# Substitutions in a minibinder against an ASCH domain-containing protein

The target was an ASCH domain-containing protein from Pseudomonadota.

Target sequence: MQERPILFSGPMVRALLDGSKTQTRRIVAQQPTNGWAFETPPAFGRITSPHPKKDRFGAFIRRGIGTDFPQVDLIPSPFGMPGDRLWVRETWRGVVAITPPGESTELAVARYVPDQQHCRRVEFQATQPRDSEPWRPSIHMPRWASRITLEVTDVRVERLNEISDTDAAAEGWPGFTDDNSLDSMAWFSELWDSLAPPVTDWQANPWVWVVEFKRVT

Starting binder sequence: QKEFSEKDYEISDNLGQDFSQALESYGFDEEKIVNKYKELIEENIKDPELRKELLEFIEETTEEYRKR

Folding the sequences together gives this model.
């Protein structure tokens, strides 16, 4: 069992916490090109012969099928395998005690990453009422500050547009509300396009990792 | 420290996550991954302070990967 960080935005953290989000899709960083392709359907495993990626777990890609020189390679899974864990990084801040000269001790938002021993509590942008105090990006969150741990239950590779209505709902669709009139598919496609570079937007229909998980904390 | 909008955090988080995942998959060719994500940061992150934070994250994450 291995443990890896994973970053989620505030709305996605709220969906993790309310139980509506049990999947996430993430771009395959290098889309197969130059004759390389995932198998049909995509398949996972390990290369057991001598190879730079020997014993790594991932998705197989192939080139030259039906020629004299068939080749196989592997894209290692960045989420590990089922049973591995992901600890969530999110926008956060530490609260520390300060005692100005001649004054009583009070709590204040740290404007730095505090060590664990000096941190009285951790606050999270996803669940804190808005105020004027600064936040720290998720990318700097230490493991000790993380409140959500996920267990990976499945890892797949799919084309982005293969997402079903059920899968889109599991991405954290809020349902029909005063603030959302989109069904799950429309909602997810707009979410993707709001964050993706144009080269990997919805219309590009790129390959994505699909990670299913359950919250264990 | 300068405050950033919620959208700025979301875009930054997405790029940072994508880089971390790419390094896990392709870390044996880290120079290519690092260069790709530096270019994406320059193209998509307009705020120079947030850009600097993300570039520092790239460097730190790459160094940690090298120690494995």
């Amino acid at each position: 069992m291995q443990e890896r960080p994973i970053l989620f935005s505030g709305p996605m953290v709220r969906a993790l916490l309310d139980g509506s989000k049990t999947q996430t899709r993430r771009i395959v960083a290098q889309q197969p090109t130059n004759g390389w392709a995932f198998e049909t359907p995509p398949a996972f495993g390990r290369i057991t012969s001598p190879h730079p990626k020997k014993d790594r777990f991932g998705a197989f890609i192939r080139r030259g099928i039906g020629t004299d020189f068939p080749q196989v390679d592997l894209i290692p899974s960045p989420f590990g395998m089922p049973g591995d864990r992901l600890w969530v990084r999110e926008t956060w801040r530490g609260v520390v005690a300060i005692t100005p000269p001649g004054e009583s001790t009070e709590l204040a938002v740290a404007r730095y990453v505090p060590d664990q021993q000096h941190c009285r509590r951790v606050e999270f942008q996803a669940t804190q009422p808005r105020d004027s105090e600064p936040w720290r990006p998720s990318i700097h969150m230490p493991r000790w500050a993380s409140r959500i741990t996920l267990e990976v239950t499945d890892v797949r590779v799919e084309r982005l547009n293969e997402i079903s209505d059920t899968d889109a709902a599991a991405e954290g669709w809020p349902g029909f509300t005063d603030d959302n009139s989109l069904d799950s598919m429309a909602w997810f496609s707009e979410l993707w396009d709001s964050l993706a570079p144009p080269v990997t937007d919805w219309q590009a229909n790129p390959w994505v990792w699909v990670v299913e998980f359950k919250r264990v904390t | 420290q300068k405050e950033f909008s919620e959208k700025d955090y979301e875009i930054s988080d997405n790029l940072g996550q994508d880089f971390s995942q790419a390094l896990e998959s392709y870390g044996f060719d880290e120079e290519k991954i690092v260069n790709k994500y530096k270019e994406l940061i320059e193209e998509n992150i307009k705020d120079p302070e947030l850009r600097k934070e993300l570039l520092e994250f790239i460097e730190e994450t790459t160094e940690e990967y090298r120690k494995r």

All structures and binding effects described here were predicted by computation, and none was measured experimentally.

## Candidate 1: Q17F

Binder Q17, in helix 1, lay against target I6, L7 and R26 and hydrogen-bonded to the L7 backbone. Replacing it with phenylalanine was predicted to destabilize the complex, and the starting design remained the current lead. The candidate could not be placed reliably, perhaps because a phenyl ring cannot reproduce an amide's hydrogen bond.

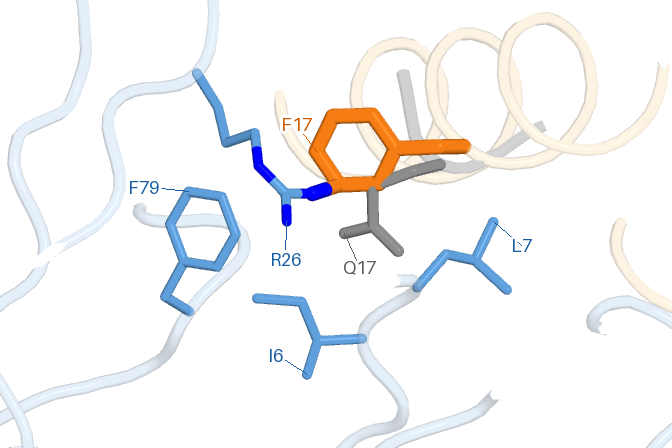
Q17F is shown with the old side chain in gray, the new one in orange, and target I6, L7, R26 and F79 in blue. These views use one predicted model apiece and draw its polar contacts as dashes; only those that persist from model to model count as bonds in the text.

## Candidate 2: E10Y

Tyrosine replaced binder E10, a helix 1 residue touching target S9. The substitution was expected to reduce affinity and was dropped. No dependable binding geometry emerged; the site may prefer a charged, well-hydrated side chain to a more hydrophobic one.

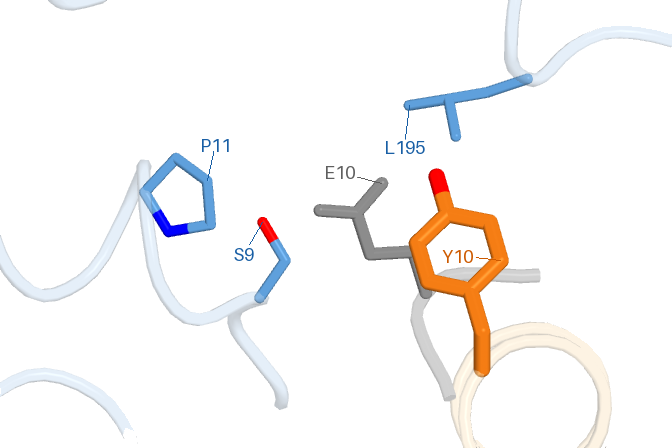
E10Y is shown with target S9, P11 and L195.

## Candidate 3: S25I

Binder S25, in helix 1, hydrogen-bonded to the backbone of target P76. Isoleucine here was predicted to destabilize the complex, so serine stayed. The new contacts were uncertain, but isoleucine lacks a hydroxyl, and its branched side chain may have crowded the target backbone.

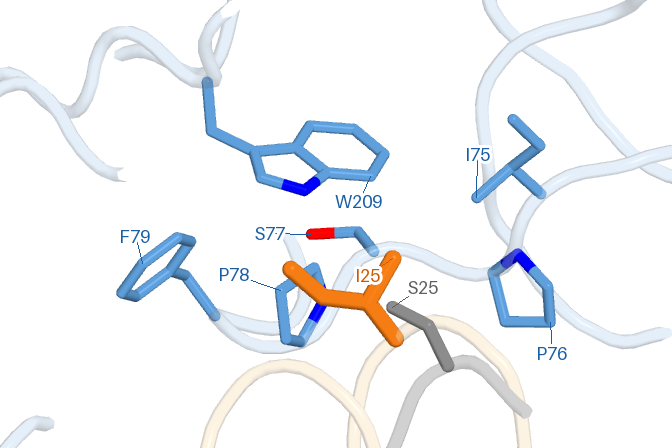
S25I is overlaid on the earlier design's pose, with target I75, P76, S77, P78 and F79.

## Candidate 4: D18M

Methionine took the place of binder D18, which rested against target I27 from helix 1. Affinity was expected to fall, and the current lead was kept. Although methionine might seem a natural partner for isoleucine, no trustworthy arrangement was found, leaving the loss unexplained.

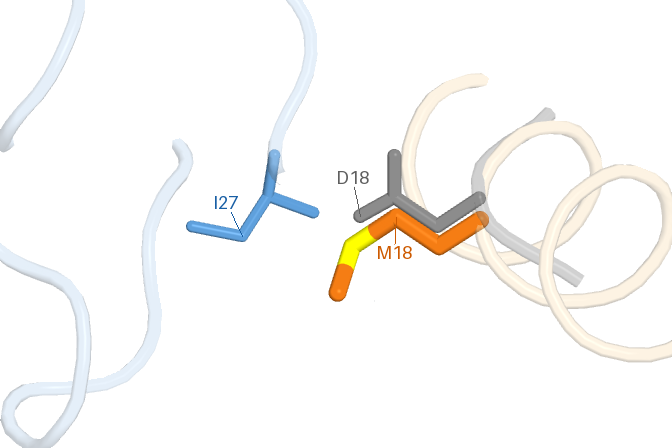
D18M is shown beside target I27.

## Candidate 5: F57Y

This substitution added a hydroxyl to binder F57, the helix 3 residue contacting target I139. It was predicted to destabilize the complex and was set aside. The binder's placement was unresolved, though burying a polar group against a hydrocarbon side chain could have been costly.

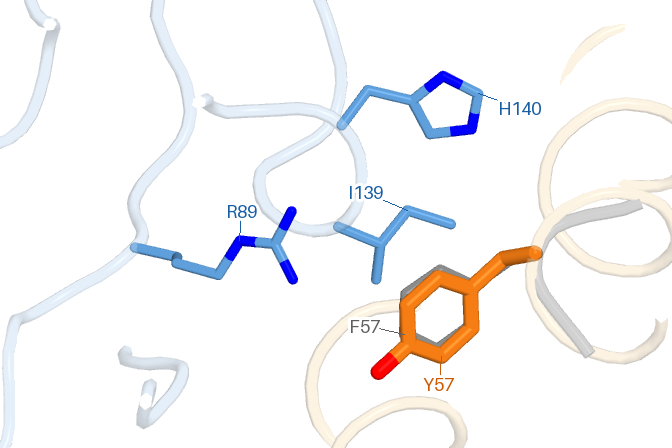
F57Y is shown with target R89, I139 and H140.

## Candidate 6: E60N

Binder E60, in helix 3, only grazed target H140. Changing it to the shorter, neutral asparagine was expected to reduce affinity, and glutamate was retained. With no reliable structure for the candidate, lost charge and lost reach were both possible causes.

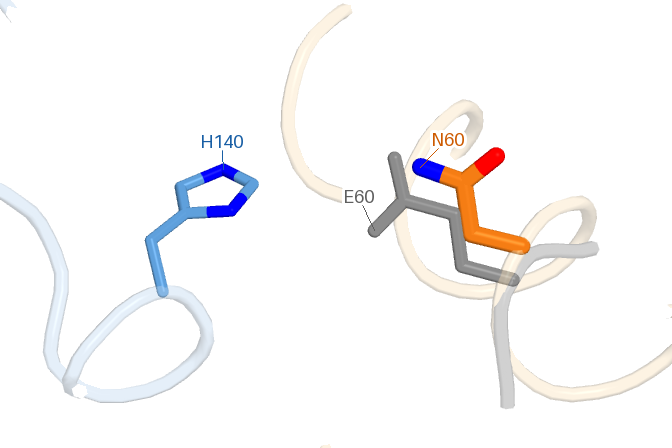
E60N is shown near target H140.

## Candidate 7: F57I

Isoleucine replaced the ring of binder F57 that lay against target I139. The complex was predicted to be destabilized, so the current lead stood. No clear binding mode emerged. Together with F57Y, this suggested a need for a side chain both aromatic and nonpolar.

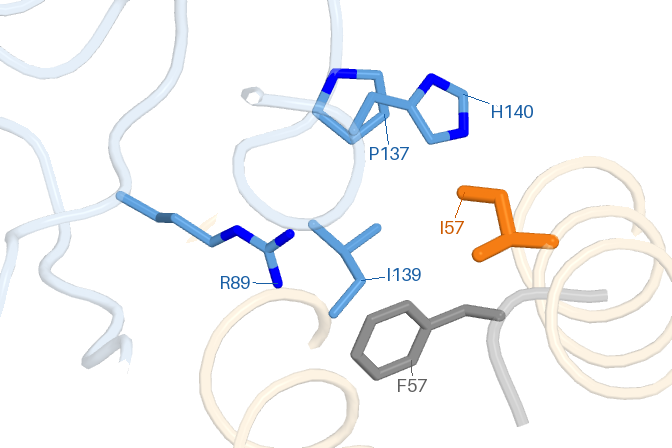
F57I is shown with target R89, P137, I139 and H140.

## Candidate 8: E60Q

Glutamine preserved the length of binder E60, at the fringe of target H140, while removing its charge. This was expected to reduce affinity and was not adopted. The geometry was again uncertain, but the losses with both amides suggested that negative charge mattered, perhaps through longer-range attraction.

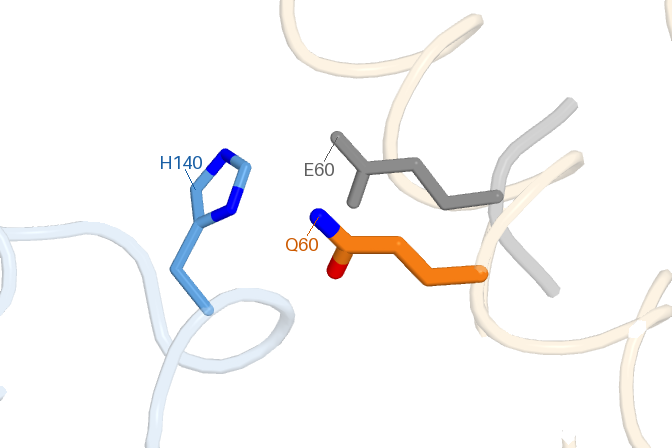
E60Q is shown near target H140.

## Candidate 9: F4W

Binder F4, in the N-terminal loop, had no persistent contact with the target. Tryptophan here was predicted to stabilize the complex, and the candidate became the current lead.

W4 rested against target P137, probably because the larger indole could reach the proline ring, a favorable partner for aromatic faces. Elsewhere, salt bridges joined binder E3 to target R130 and binder E24 to target R4, and binder E53 settled against target H140. Binder Q17 and I33 lost their packing with target L7 and Q30, respectively.

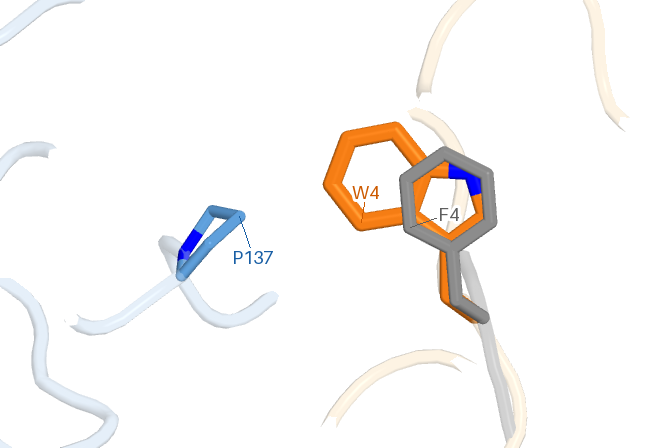
F4W is shown beside target P137.

## Candidate 10: Y26K

Lysine replaced binder Y26, which contacted target A29, Q30 and I75 from helix 1 and hydrogen-bonded to the Q30 backbone. Affinity was expected to fall sharply relative to the F4W lead, so tyrosine stayed. The candidate had no well-defined placement. A flexible, charged chain probably could not replace the ring's broad packing surface.

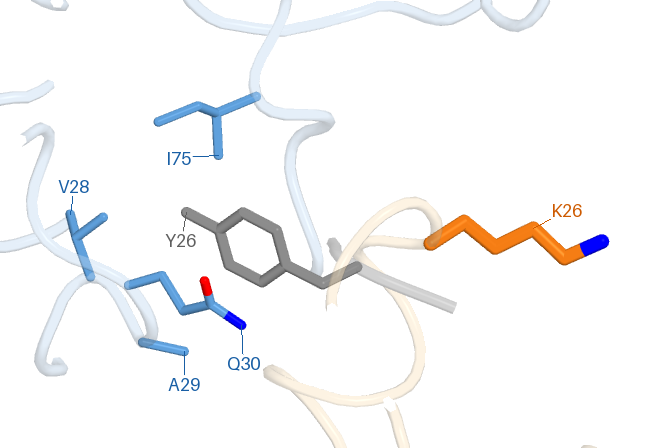
Y26K is shown with target V28, A29, Q30 and I75.

## Candidate 11: E53S

Binder E53, in helix 3, both leaned on and hydrogen-bonded to target H140. Shortening it to serine was expected to enhance affinity, and E53S joined F4W in the current lead.

S53 kept a hydrogen bond to H140 without the packing, suggesting that a small hydroxyl sufficed, with less side-chain motion to give up. Meanwhile, binder K7 lost its hydrogen bond to the target S194 backbone, and binder R68 approached the similarly charged target R4.

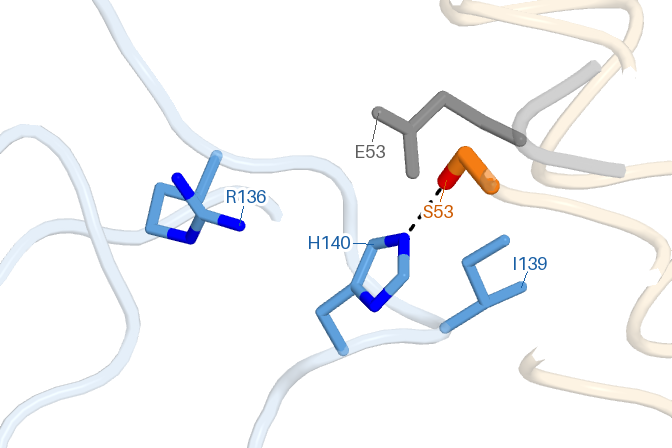
E53S is shown with target R136, I139 and H140.

## Candidate 12: R68F

Phenylalanine replaced the binder's C-terminal R68, whose positive charge lay near that of target R4. The substitution was predicted to destabilize the complex greatly and was discarded. No credible arrangement emerged to explain why removing an apparent repulsion hurt; the terminus may simply favor a polar residue.

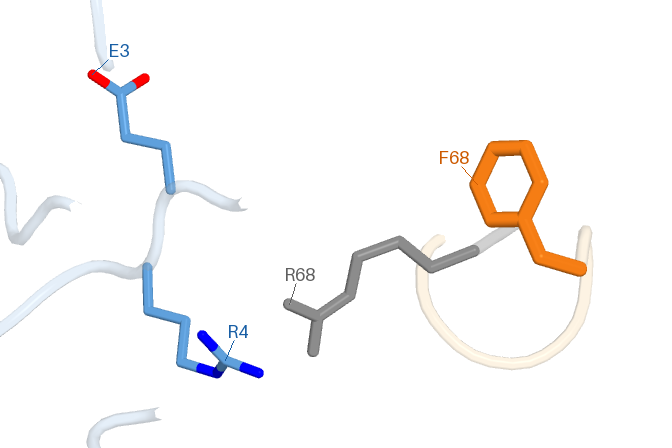
R68F is overlaid on the earlier design's pose, with target E3 and R4.

## Candidate 13: K2G

Binder K2, in the N-terminal loop, made no lasting target contact. Its replacement by glycine was predicted to stabilize the complex, and K2G was carried forward with F4W and E53S.

G2 had no stable partner either. Farther away, the binder S25 backbone gained a hydrogen bond to target R56, binder Y26 met target P76, and the charges of binder R68 and target R4 separated. Added flexibility or reduced positive charge may have helped, but no local contact explained the gain.

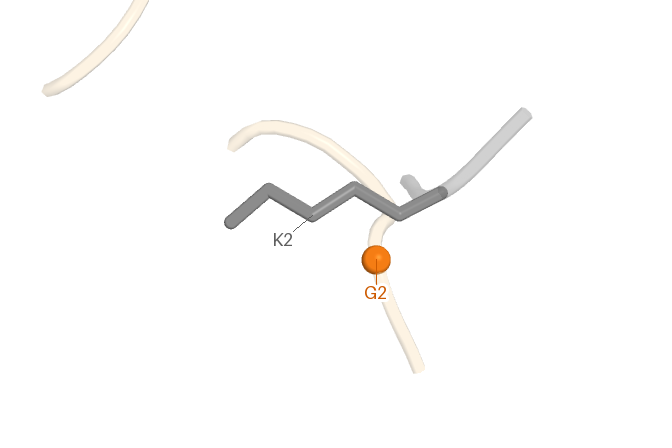
K2G is shown with no target residue close enough to be drawn.

## Candidate 14: E10M

In the current lead, binder E10 no longer touched the target consistently. Methionine at this helix 1 position was expected to reduce affinity substantially and was not kept.

M10 reached target L195, and the binder shifted. Binder Q17, Q21 and Y26 gained packing with target I6, R26 and A29, respectively. However, binder E24 and Y26 lost packing with target R4 and P76, and the binder S25 backbone lost its bond to target R56. As with E10Y, greater hydrophobicity seemed unsuitable, here perhaps because it drew the binder out of a better arrangement.

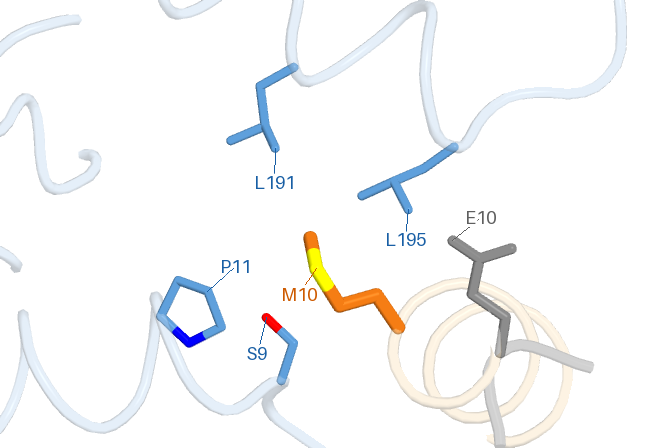
E10M is shown with target S9, P11, L191 and L195.

## Candidate 15: F57Y

Tyrosine was now introduced into the current lead at binder F57, which still lay against target I139. Marked destabilization of the complex was predicted, and phenylalanine remained. The contacts could not be established, but the intervening substitutions had apparently made the hydroxyl no easier to accommodate.

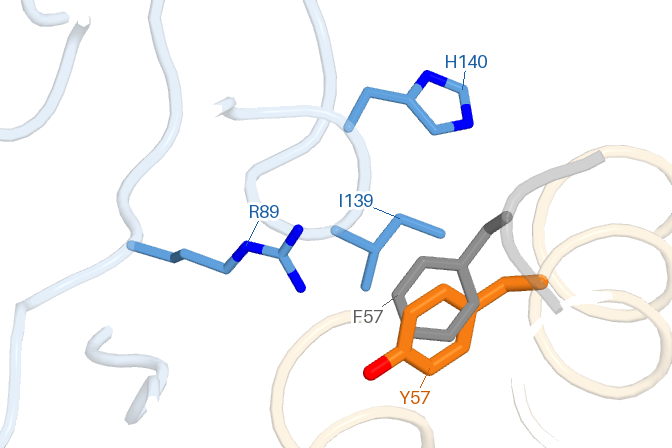
F57Y is shown among target R89, I139 and H140.

## Candidate 16: G27D

Aspartate replaced binder G27, a loop residue just after helix 1 with no regular target partner. A large reduction in affinity was expected, leaving the current lead unchanged. The binding mode was indeterminate. Glycines at helix ends often adopt backbone angles that other residues tolerate less well, so aspartate may have distorted the turn between binder Y26 and F28.

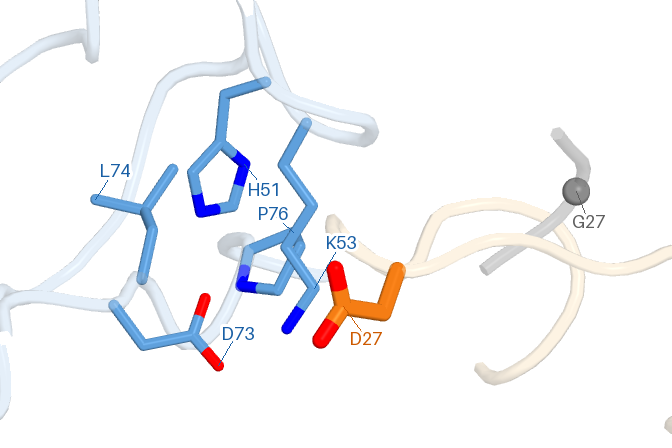
G27D is overlaid on the earlier design's pose, with target H51, K53, D73, L74 and P76.

## The final design and the target's preferences

Candidate 13, carrying K2G, F4W and E53S, was the best overall, with greatly enhanced predicted affinity over the start and a confidently modelled interface.

Final binder sequence: QGEWSEKDYEISDNLGQDFSQALESYGFDEEKIVNKYKELIEENIKDPELRKSLLEFIEETTEEYRKR

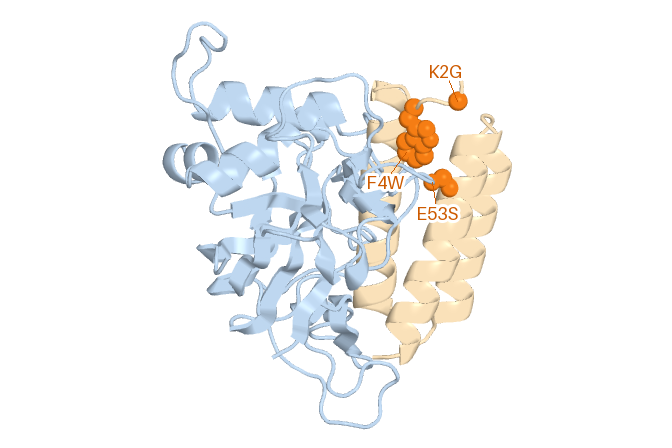
The final complex is shown with the target in pale blue, the binder in pale orange and the side chains that differ from the start as orange spheres.

The predictions favored an interface carried mainly by binder helix 1, with polar groups suited to hydrogen bonding. Binder Y9, Q17 and S25 bonded to the target backbone at W135, L7 and P76, respectively, while binder D13 bonded to target S138 and Q17 also to target R26. Binder Q21 lay against target P78 and F79, and acidic E24 paired with target R4. In helix 3, a small hydroxyl at position 53 suited target H140, and at the terminus binder R68 bonded to the target E3 backbone.

Aromatic binder residues supplied much of the packing: W4 and Y9 against target P137, Y26 against P76, F28 against K53 and R56, and F57 against I139. The roles of binder Y9, D13, Q21, E24 and F28 rested on modelled contacts alone, since none was varied.

Within the binder, the predictions favored glycine at positions 2 and 27, tryptophan over phenylalanine at 4, and phenylalanine over tyrosine or isoleucine at 57. They disfavored lysine at 26, neutral amides at 60, and the more hydrophobic replacements tried at 10, 17, 18, 25 and 68, even where a nonpolar target residue lay close by.